# Mutating an antibody Fv against CDP-4-dehydro-6-deoxyglucose reductase

The target was CDP-4-dehydro-6-deoxyglucose reductase from Bacillales: MYKVKVLNQNGIQQELVCKDNQTLLDAANIQGVTINYACKGGGCGLCKIKVNEGSYERGKSSKAVLPDSEREQDYTLACKTFPKSDMQVLV

The starting Fv, numbered sequentially along each chain: VH: QVQLVQSGAEVKKPGASVKVSCKAFGYTFTKHAIHWVRQAPGQGLEWVGWINPGNGDTRYAQKFQGRVTMTRDTSISTAYMELSRLRSDDTAVYYCARGISGVLDTTIAYWGQGTMVTVSS VL: DIQMTQSPSSVSASVGDRVTIACQASQSILNFLNWYQQRPGKAPQLLIYKATSLHSGVPSRFSGSGSGTDFTLTINSLQPEDFATYYCQQTFGQRRTFGGGTKLEIK

The two are predicted to dock like this:
């Protein structure tokens, strides 16, 4: 289990716990932490977050939705992202 | 008590490589990121990159992509930074540094003593 | 990478003065900004993290303010040990960037 701090644009911080085989979005939904989404398949981009701290692994997602330039800056889709350490993410 | 002890000064010729070590004491090595920061004589601080010692994951500043490799040996709690194809403007003090708390908070607060790397013909 | 511009590059001041150092980010970094002090021949030391929070053991004459793109380090009533170089650092995302530094010299 990894601890994930979720910081929104208003500076409000929420915390969740997430397994390394569980997406950040699924963990957030189960624990009542707000991350926007419209789909869970990686095609829409509404679950885009920035990883500020920590290690993670991405599942497959559209490069139109998450271009390589954004991947290089540690943007990722919460519905396709698995933690590999404790994390801090910005939504 | 957290302590980072770095390898000694190095003198290299242009085109060579250098590998600086950073041995960690007083904490669980695999639980905290190690940053590398350099400073050329009379110049400012320049972030080189970080490594997660628990899984080996790295991030490098764009300027160093393709020339820097950060590794670790968890059995001896030691991080390494290797810089290849050295140029004279790589002459600098190279610091390793650890964040205040876990991988989650990588605010640098604990610094090694620095390793002077001099690149001259 | 996010560019950090510090100003001024140097400042001369006397013991007891108040000094303000500015740092500007090329894009919003929220409050993810640290301030470091570096005395000659020494490794940098953390002063302030998250723009406004004093690190343990840092004297209260140091304060930080700002958010978004514009940040300020203020030193009230300068002491002899405060003559050093000061760096801001953005920590927005996993790639860090330091500002160019501000050298604080005795007048």
């Amino acid at each position: 289990m990894y601890k994930v701090k979720v910081l929104n644009q208003n500076g409000i911080q929420q915390e969740l716990v997430c397994k390394d085989n569980q997406t950040l979005l699924d963990a957030a939904n189960i624990q009542g932490v707000t991350i926007n989404y419209a789909c869970k398949g990686g095609g829409c981009g509404l679950c885009k977050i920035k990883v500020n701290e920590g290690s993670y692994e991405r599942g497959k997602s559209s490069k139109a939705v998450l271009p390589d330039s954004e991947r290089e800056q540690d943007y990722t889709l919460a519905c396709k992202t698995f933690p590999k350490s404790d994390m801090q993410v910005l939504v | 008590q957290v302590q980072l002890v770095q390898s000694g000064a190095e003198v290299k010729k242009p085109g060579a490589s250098v590998k600086v070590s950073c041995k960690a004491f007083g904490y669980t090595f695999t639980k905290h990121a190690i940053h590398w920061v350099r400073q050329a004589p009379g110049q400012g601080l320049e972030w080189v990159g970080w490594i997660n010692p628990g899984n080996g994951d790295t991030r490098y500043a764009q300027k160093f992509q393709g020339r820097v490799t950060m590794t670790r040996d968890t059995s001896i709690s030691t991080a390494y930074m290797e810089l290849s194809r050295l140029r004279s403007d790589d002459t600098a003090v190279y610091y390793c540094a650890r964040g205040i708390s876990g991988v989650l908070d990588t605010t640098i607060a604990y610094w090694g003593q620095g390793t002077m790397v001099t690149v001259s013909s | 990478d996010i560019q950090m511009t510090q100003s001024p590059s140097s400042v001369s001041a006397s013991v007891g003065d108040r000094v303000t150092i500015a740092c500007q980010a090329s894009q919003s970094i929220l409050n993810f900004l640290n301030w470091y002090q570096q005395r000659p021949g020494k490794a940098p030391q953390l002063l302030i993290y998250k723009a406004t929070s004093l690190h343990s053991g840092v004297p209260s004459r140091f304060s930080g303010s700002g958010s978004g793109t514009d940040f300020t380090l203020t030193i009230n009533s300068l002491q002899p040990e405060d003559f050093a170089t000061y760096y801001c650092q953005q920590t927005f995302g996993q790639r860090r960037t330091f500002g160019g530094g501000t050298k604080l010299e005795i007048k």

All structures and binding outcomes here were predicted by a model, and none was measured in an assay.

## VL R96I

VL R96I came out far behind the starting sequence in the prediction. Arg96, in CDR-L3, had formed a salt bridge with target Glu53. Isoleucine offers that carboxylate neither a charge nor a hydrogen bond, which may explain why the Fv could no longer be placed reliably.

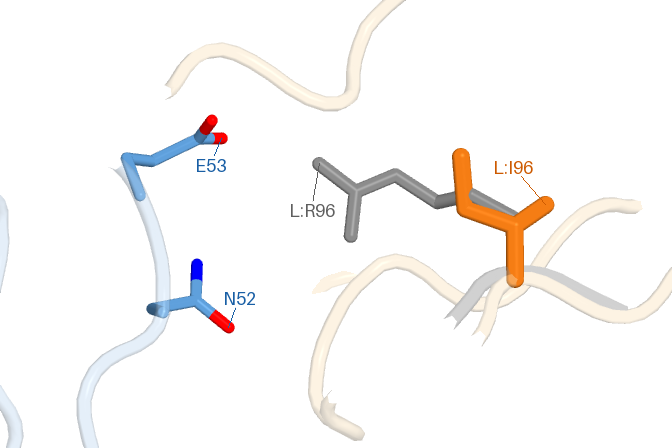
VL R96I is overlaid on the parent pose, with the old side chain gray, the new one orange, and target Asn52 and Glu53 blue. Throughout, dashed lines are the polar contacts of just the one model drawn; the discussion ignores those that don't recur across predictions.

## VH I108N

The prediction was essentially unchanged by VH I108N, which was not kept. Neither isoleucine nor asparagine at this CDR-H3 position touched the target consistently. Nearby, packing against target Glu53 passed from VH Thr106 to VH Val103, apparently an even trade.

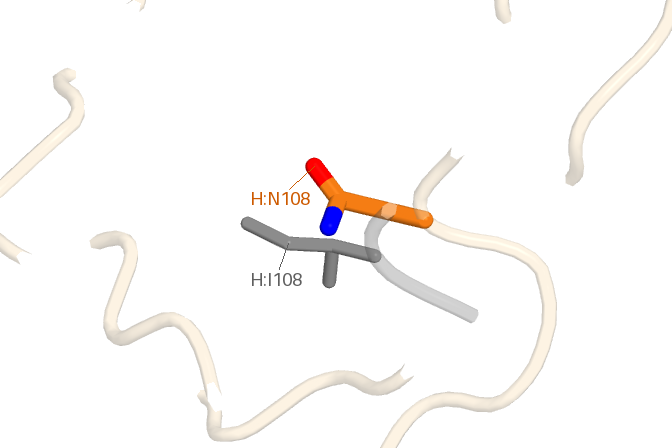
VH I108N is shown with no target residue close enough to draw.

## VH R59S

VH R59S was predicted to destabilize the complex severely. Arg59, in CDR-H2, had made a salt bridge to target Asp74, and the serine design had no dependable binding mode. A short, neutral side chain probably could not replace that long, charged link.

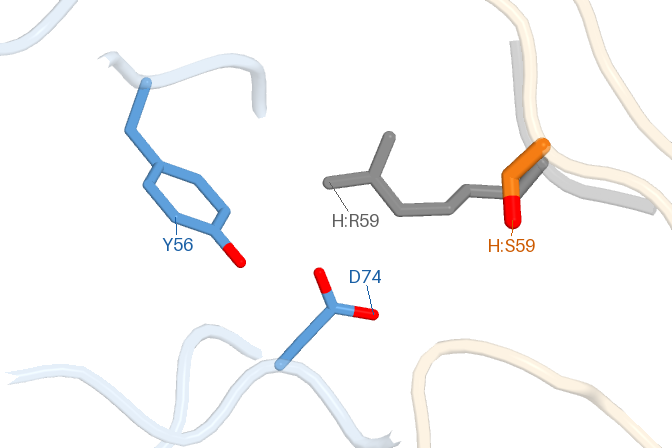
VH R59S is laid onto the parent pose beside target Tyr56 and Asp74.

## VH L104H and VL G93L

Together, VH L104H and VL G93L fell far behind in the prediction. VH Leu104 had rested against target Lys5, Asp86 and Met87, while VL Gly93 had made a backbone hydrogen bond to target Asn52. Histidine may have packed less well, or leucine may have crowded CDR-L3. The resulting pose was uncertain, and neither mutation was tested alone.

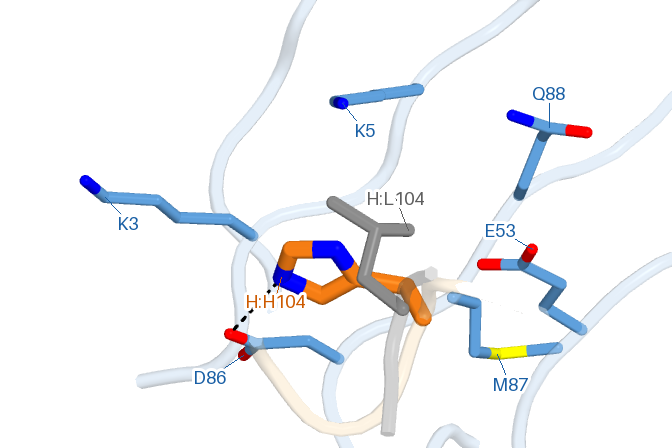
VH L104H is shown with target Lys3, Lys5, Glu53, Asp86, Met87 and Gln88.

## VH T106Y and VL F92Q

Combining VH T106Y with VL F92Q was predicted to destabilize the complex greatly. VH Thr106 had packed against target Glu53 and hydrogen-bonded to it through both backbone and side chain. VL Phe92 had lain against target Lys50 and Leu90. The model found no convincing arrangement for the new design, perhaps because tyrosine was too bulky, glutamine too polar, or both.

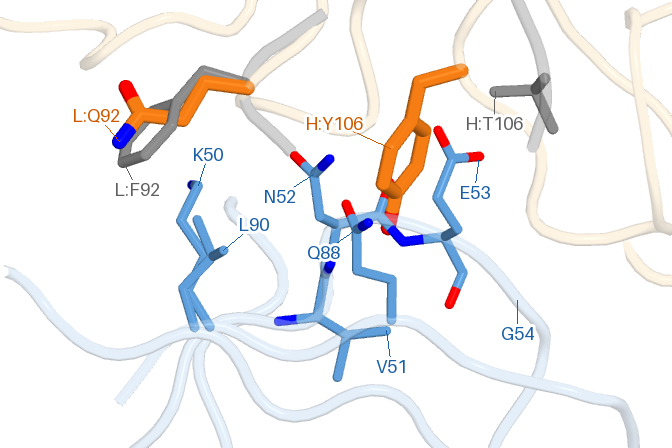
VL F92Q and VH T106Y are overlaid on the parent pose, with target residues including Lys50, Glu53 and Leu90.

## VH N52R and VH N55S

The design carrying VH N52R and VH N55S finished level with the parent sequence in the prediction and was set aside. Both CDR-H2 asparagines had hydrogen-bonded to target Ser55. The new VH Ser55 preserved its bond, as a small polar side chain can, while VH Arg52 leaned on target Gly54 instead. VH Leu104 also gained packing against target Glu53, so the new contacts may have offset the lost bond.

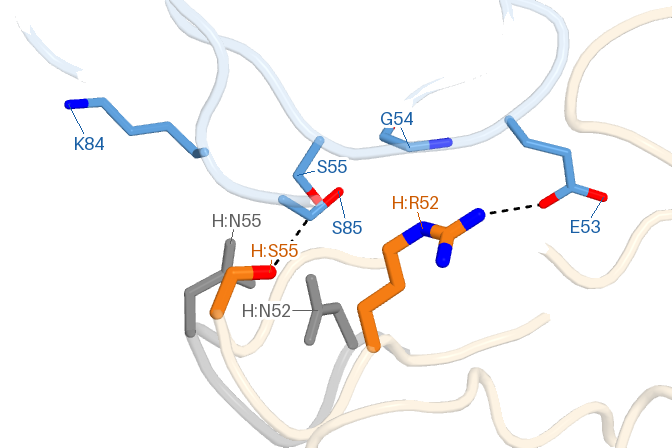
VH N52R and VH N55S appear with target Glu53, Gly54, Ser55, Lys84 and Ser85.

## VH G99F

VH G99F came out ahead in the prediction and became part of the parent sequence. The contacts did not explain why. Neither residue at this CDR-H3 position engaged the target steadily, and the design lost both the VH Asn55 hydrogen bond to target Ser55 and the VH Thr106 packing against target Glu53. Replacing a flexible glycine might have steadied the loop, but that is conjecture.

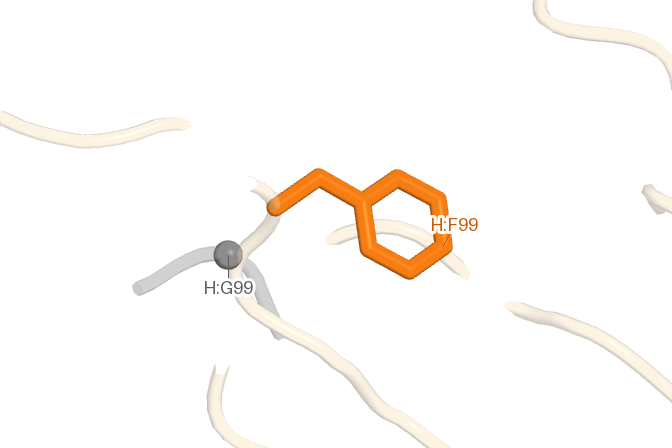
VH G99F is shown with no target residue within drawing distance.

## VH N52Q and VL Q94D

Adding VH N52Q and VL Q94D left the design far behind its new parent sequence in the prediction, with no reliable pose. VH Asn52 had hydrogen-bonded to target Ser55. VL Gln94 had nestled against target Val51, Asn52, Glu53 and Asp74 while bonding to the backbone of target Gly54. Aspartate would put a negative charge near two acids, a plausible problem, although the VH mutation could also have contributed.

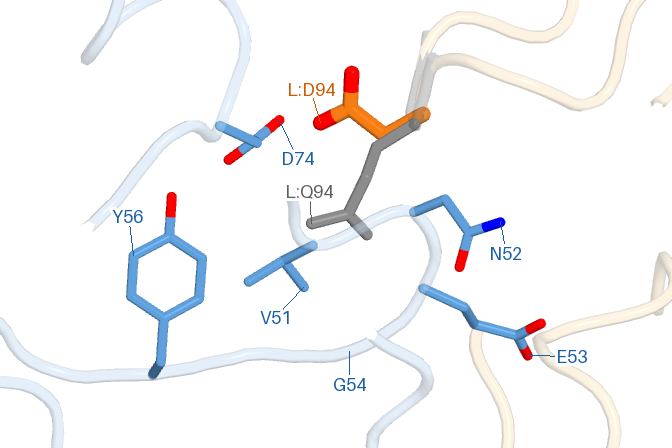
VL Q94D is laid onto the parent pose among target Val51, Asn52, Glu53, Gly54, Tyr56 and Asp74.

## VL R96H

With VL R96H, the model predicted a sharply destabilized complex. Arg96 had linked the backbone of target Asn52 and the carboxylate of target Glu53, and without it the docking became uncertain. Histidine is polar, but shorter and mostly uncharged. Alongside the isoleucine result, this suggested that the position needed arginine's reach, charge or hydrogen-bonding geometry.

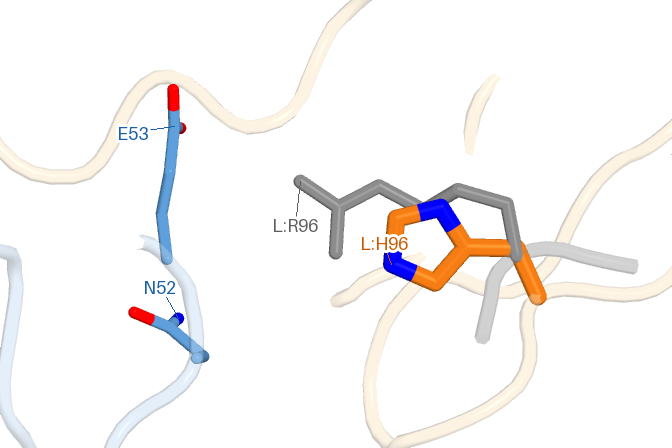
VL R96H is superimposed on the parent pose next to target Asn52 and Glu53.

## VH N55D and VL Q94T

VH N55D with VL Q94T came out a long way behind in the prediction and gave no trustworthy pose. VH Asn55 had only grazed target Ser55 and Lys84, whereas VL Gln94 had contacted target Val51 through Gly54, plus Asp74. Threonine, like aspartate, may have been too short to take glutamine's place. The new charge on VH could not be ruled out as a cause.

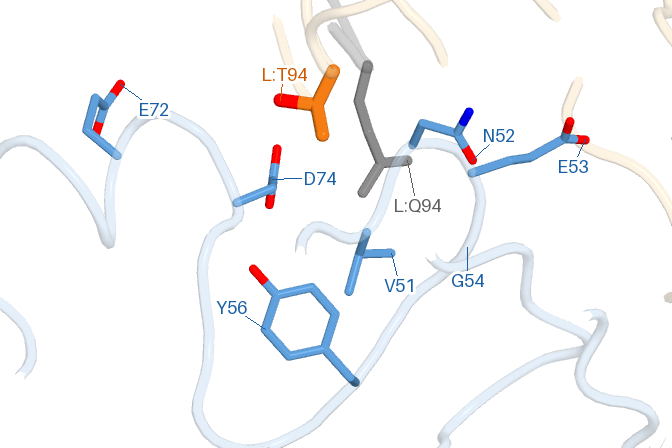
VL Q94T is overlaid on the parent pose, with target residues including Val51, Glu53, Gly54 and Asp74.

## VH V103P

VH V103P made little difference to the prediction and was not carried forward. Valine at this CDR-H3 position had brushed target Gln13 and Gln88, and proline brushed only Gln13. Swapping one small nonpolar residue for another probably had little contact to disturb.

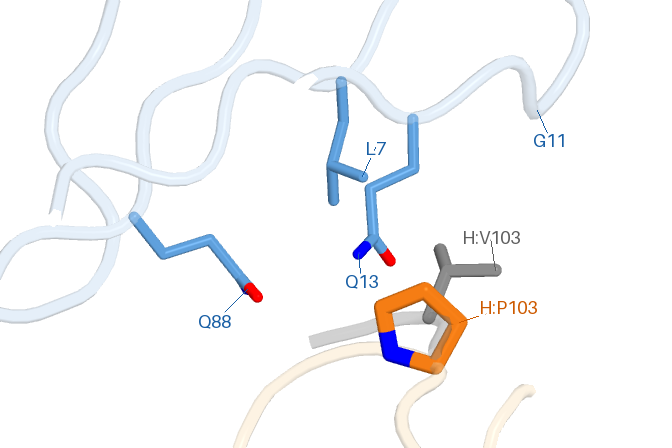
VH V103P is shown with target Leu7, Gly11, Gln13 and Gln88.

## VH V103R and VH D105Y

Pairing VH V103R with VH D105Y was predicted to destabilize the complex substantially, leaving the Fv without a well-defined position. The old contacts offered little explanation: VH Val103 had only skimmed the target, and VH Asp105 had no consistent partner. Two large side chains may have crowded or reshaped CDR-H3.

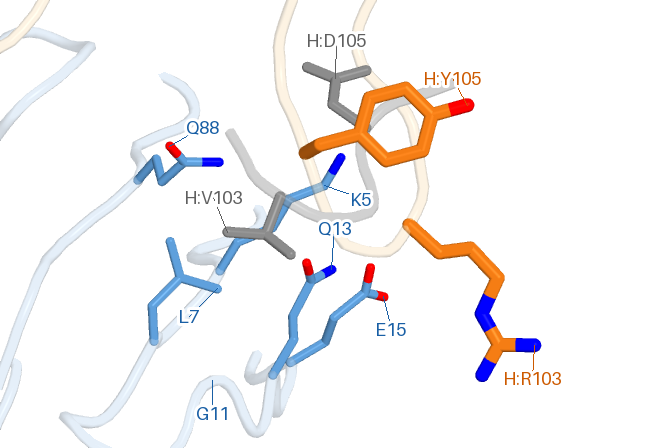
VH V103R and VH D105Y are laid onto the parent pose, with target residues including Lys5, Gln13, Glu15 and Gln88.

## VH G102E and VH T106D

VH G102E and VH T106D together were predicted to stabilize the complex greatly, and both joined the parent sequence. Where VH Gly102 had only grazed target Gln88, Glu102 packed against it and made backbone hydrogen bonds with target Lys5 and Glu53. Its neighbor VH Val103 gained a backbone hydrogen bond to target Glu53 and packing against target Glu53 and Met87.

VH Thr106 had no steady contact in the parent sequence by this stage, and Asp106 made none either. VL Arg96 lost its salt bridge to target Glu53. CDR-H3 seemed to have settled into a new arrangement around that residue, though neither mutation could be credited alone.

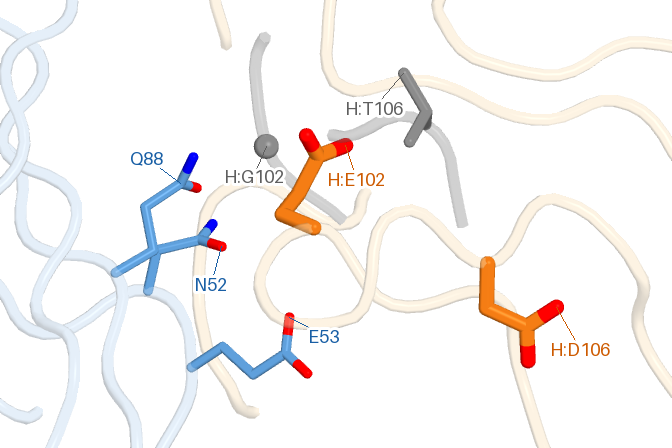
VH G102E and VH T106D appear with target Asn52, Glu53 and Gln88.

## VH E102K

The charge reversal VH E102K put the design far behind in the prediction. Lysine retained none of glutamate's steady contacts with target Lys5, Glu53 and Gln88, and VH Val103 lost its backbone bond to target Glu53. Although these hydrogen bonds involved the backbone, the side chain evidently mattered. Repulsion from target Lys5 may have displaced the loop.

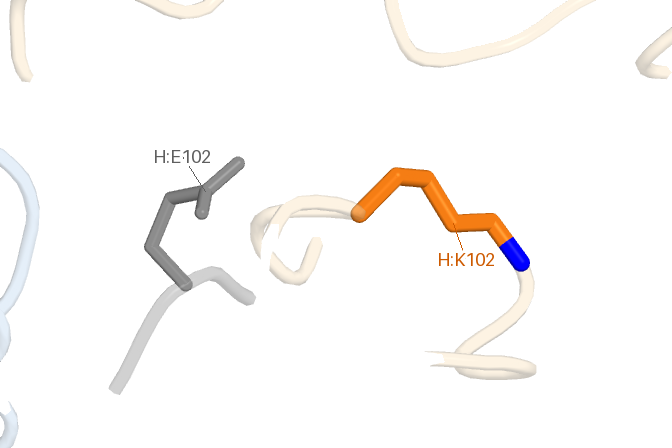
VH E102K is shown with the parent Fv laid onto the new pose and no target residue close enough to draw.

## VL F92Y

VL F92Y roughly tied with the parent sequence in the prediction, so phenylalanine stayed. Tyrosine preserved the packing against target Lys50 and Leu90, although the backbone hydrogen bond to target Asn52 disappeared. Either ring appeared to suit this patch, with no evident benefit from the hydroxyl.

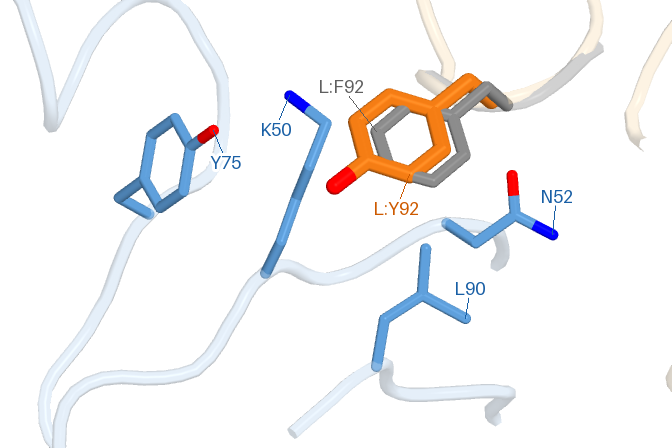
VL F92Y is shown with target Lys50, Asn52, Tyr75 and Leu90.

## The resulting sequence

The best design carried VH G99F, G102E and T106D, all in CDR-H3. It came out far ahead of the start in the prediction, with a confidently modelled interface.

Its sequence was: VH: QVQLVQSGAEVKKPGASVKVSCKAFGYTFTKHAIHWVRQAPGQGLEWVGWINPGNGDTRYAQKFQGRVTMTRDTSISTAYMELSRLRSDDTAVYYCARFISEVLDDTIAYWGQGTMVTVSS VL: DIQMTQSPSSVSASVGDRVTIACQASQSILNFLNWYQQRPGKAPQLLIYKATSLHSGVPSRFSGSGSGTDFTLTINSLQPEDFATYYCQQTFGQRRTFGGGTKLEIK

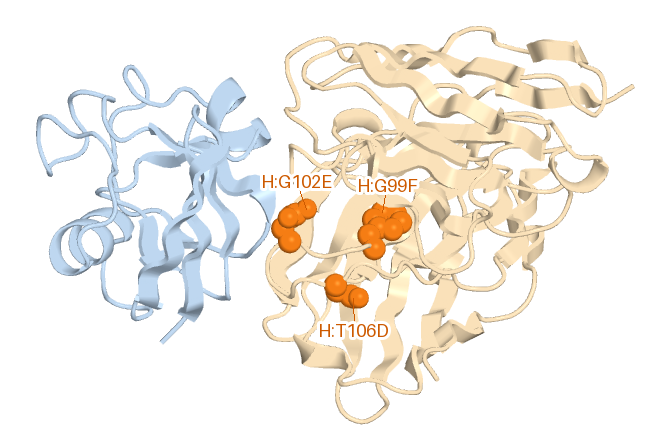
The whole complex is shown with the target pale blue, the Fv pale orange, and the VH G99F, G102E and T106D side chains as orange spheres.

## What this target wants from a binder

The predictions favored a largely polar grip on target Lys50 through Ser55. In CDR-H3, VH Ser101, Glu102 and Val103 all hydrogen-bonded to target Glu53, while VH Asp105 formed a salt bridge with target Lys5. Glutamate was much preferred to lysine at VH 102. Phenylalanine beat glycine at VH 99 without steady target contact, and the contribution of VH Asp106 remained unresolved.

Arginine was favored at VH 59, opposite target Asp74, and at VL 96, which ended up bonding to the backbone of target Asn52. Target Lys50 and Leu90 accepted either aromatic ring tried at VL 92, with VL Phe32 covering target Leu7 and Leu90. A long, neutral glutamine appeared to suit VL 94, although its replacements were only tested in pairs. Polar VH residues 52, 55 and 57 surrounded target Ser55, and the first two tolerated some change.

The predictions argued against replacing either arginine or putting lysine at VH 102. Less directly, the paired mutations cautioned against shortening VL Gln94, removing the VL 92 ring, or adding bulk at VL 93 and VH 103 through 106.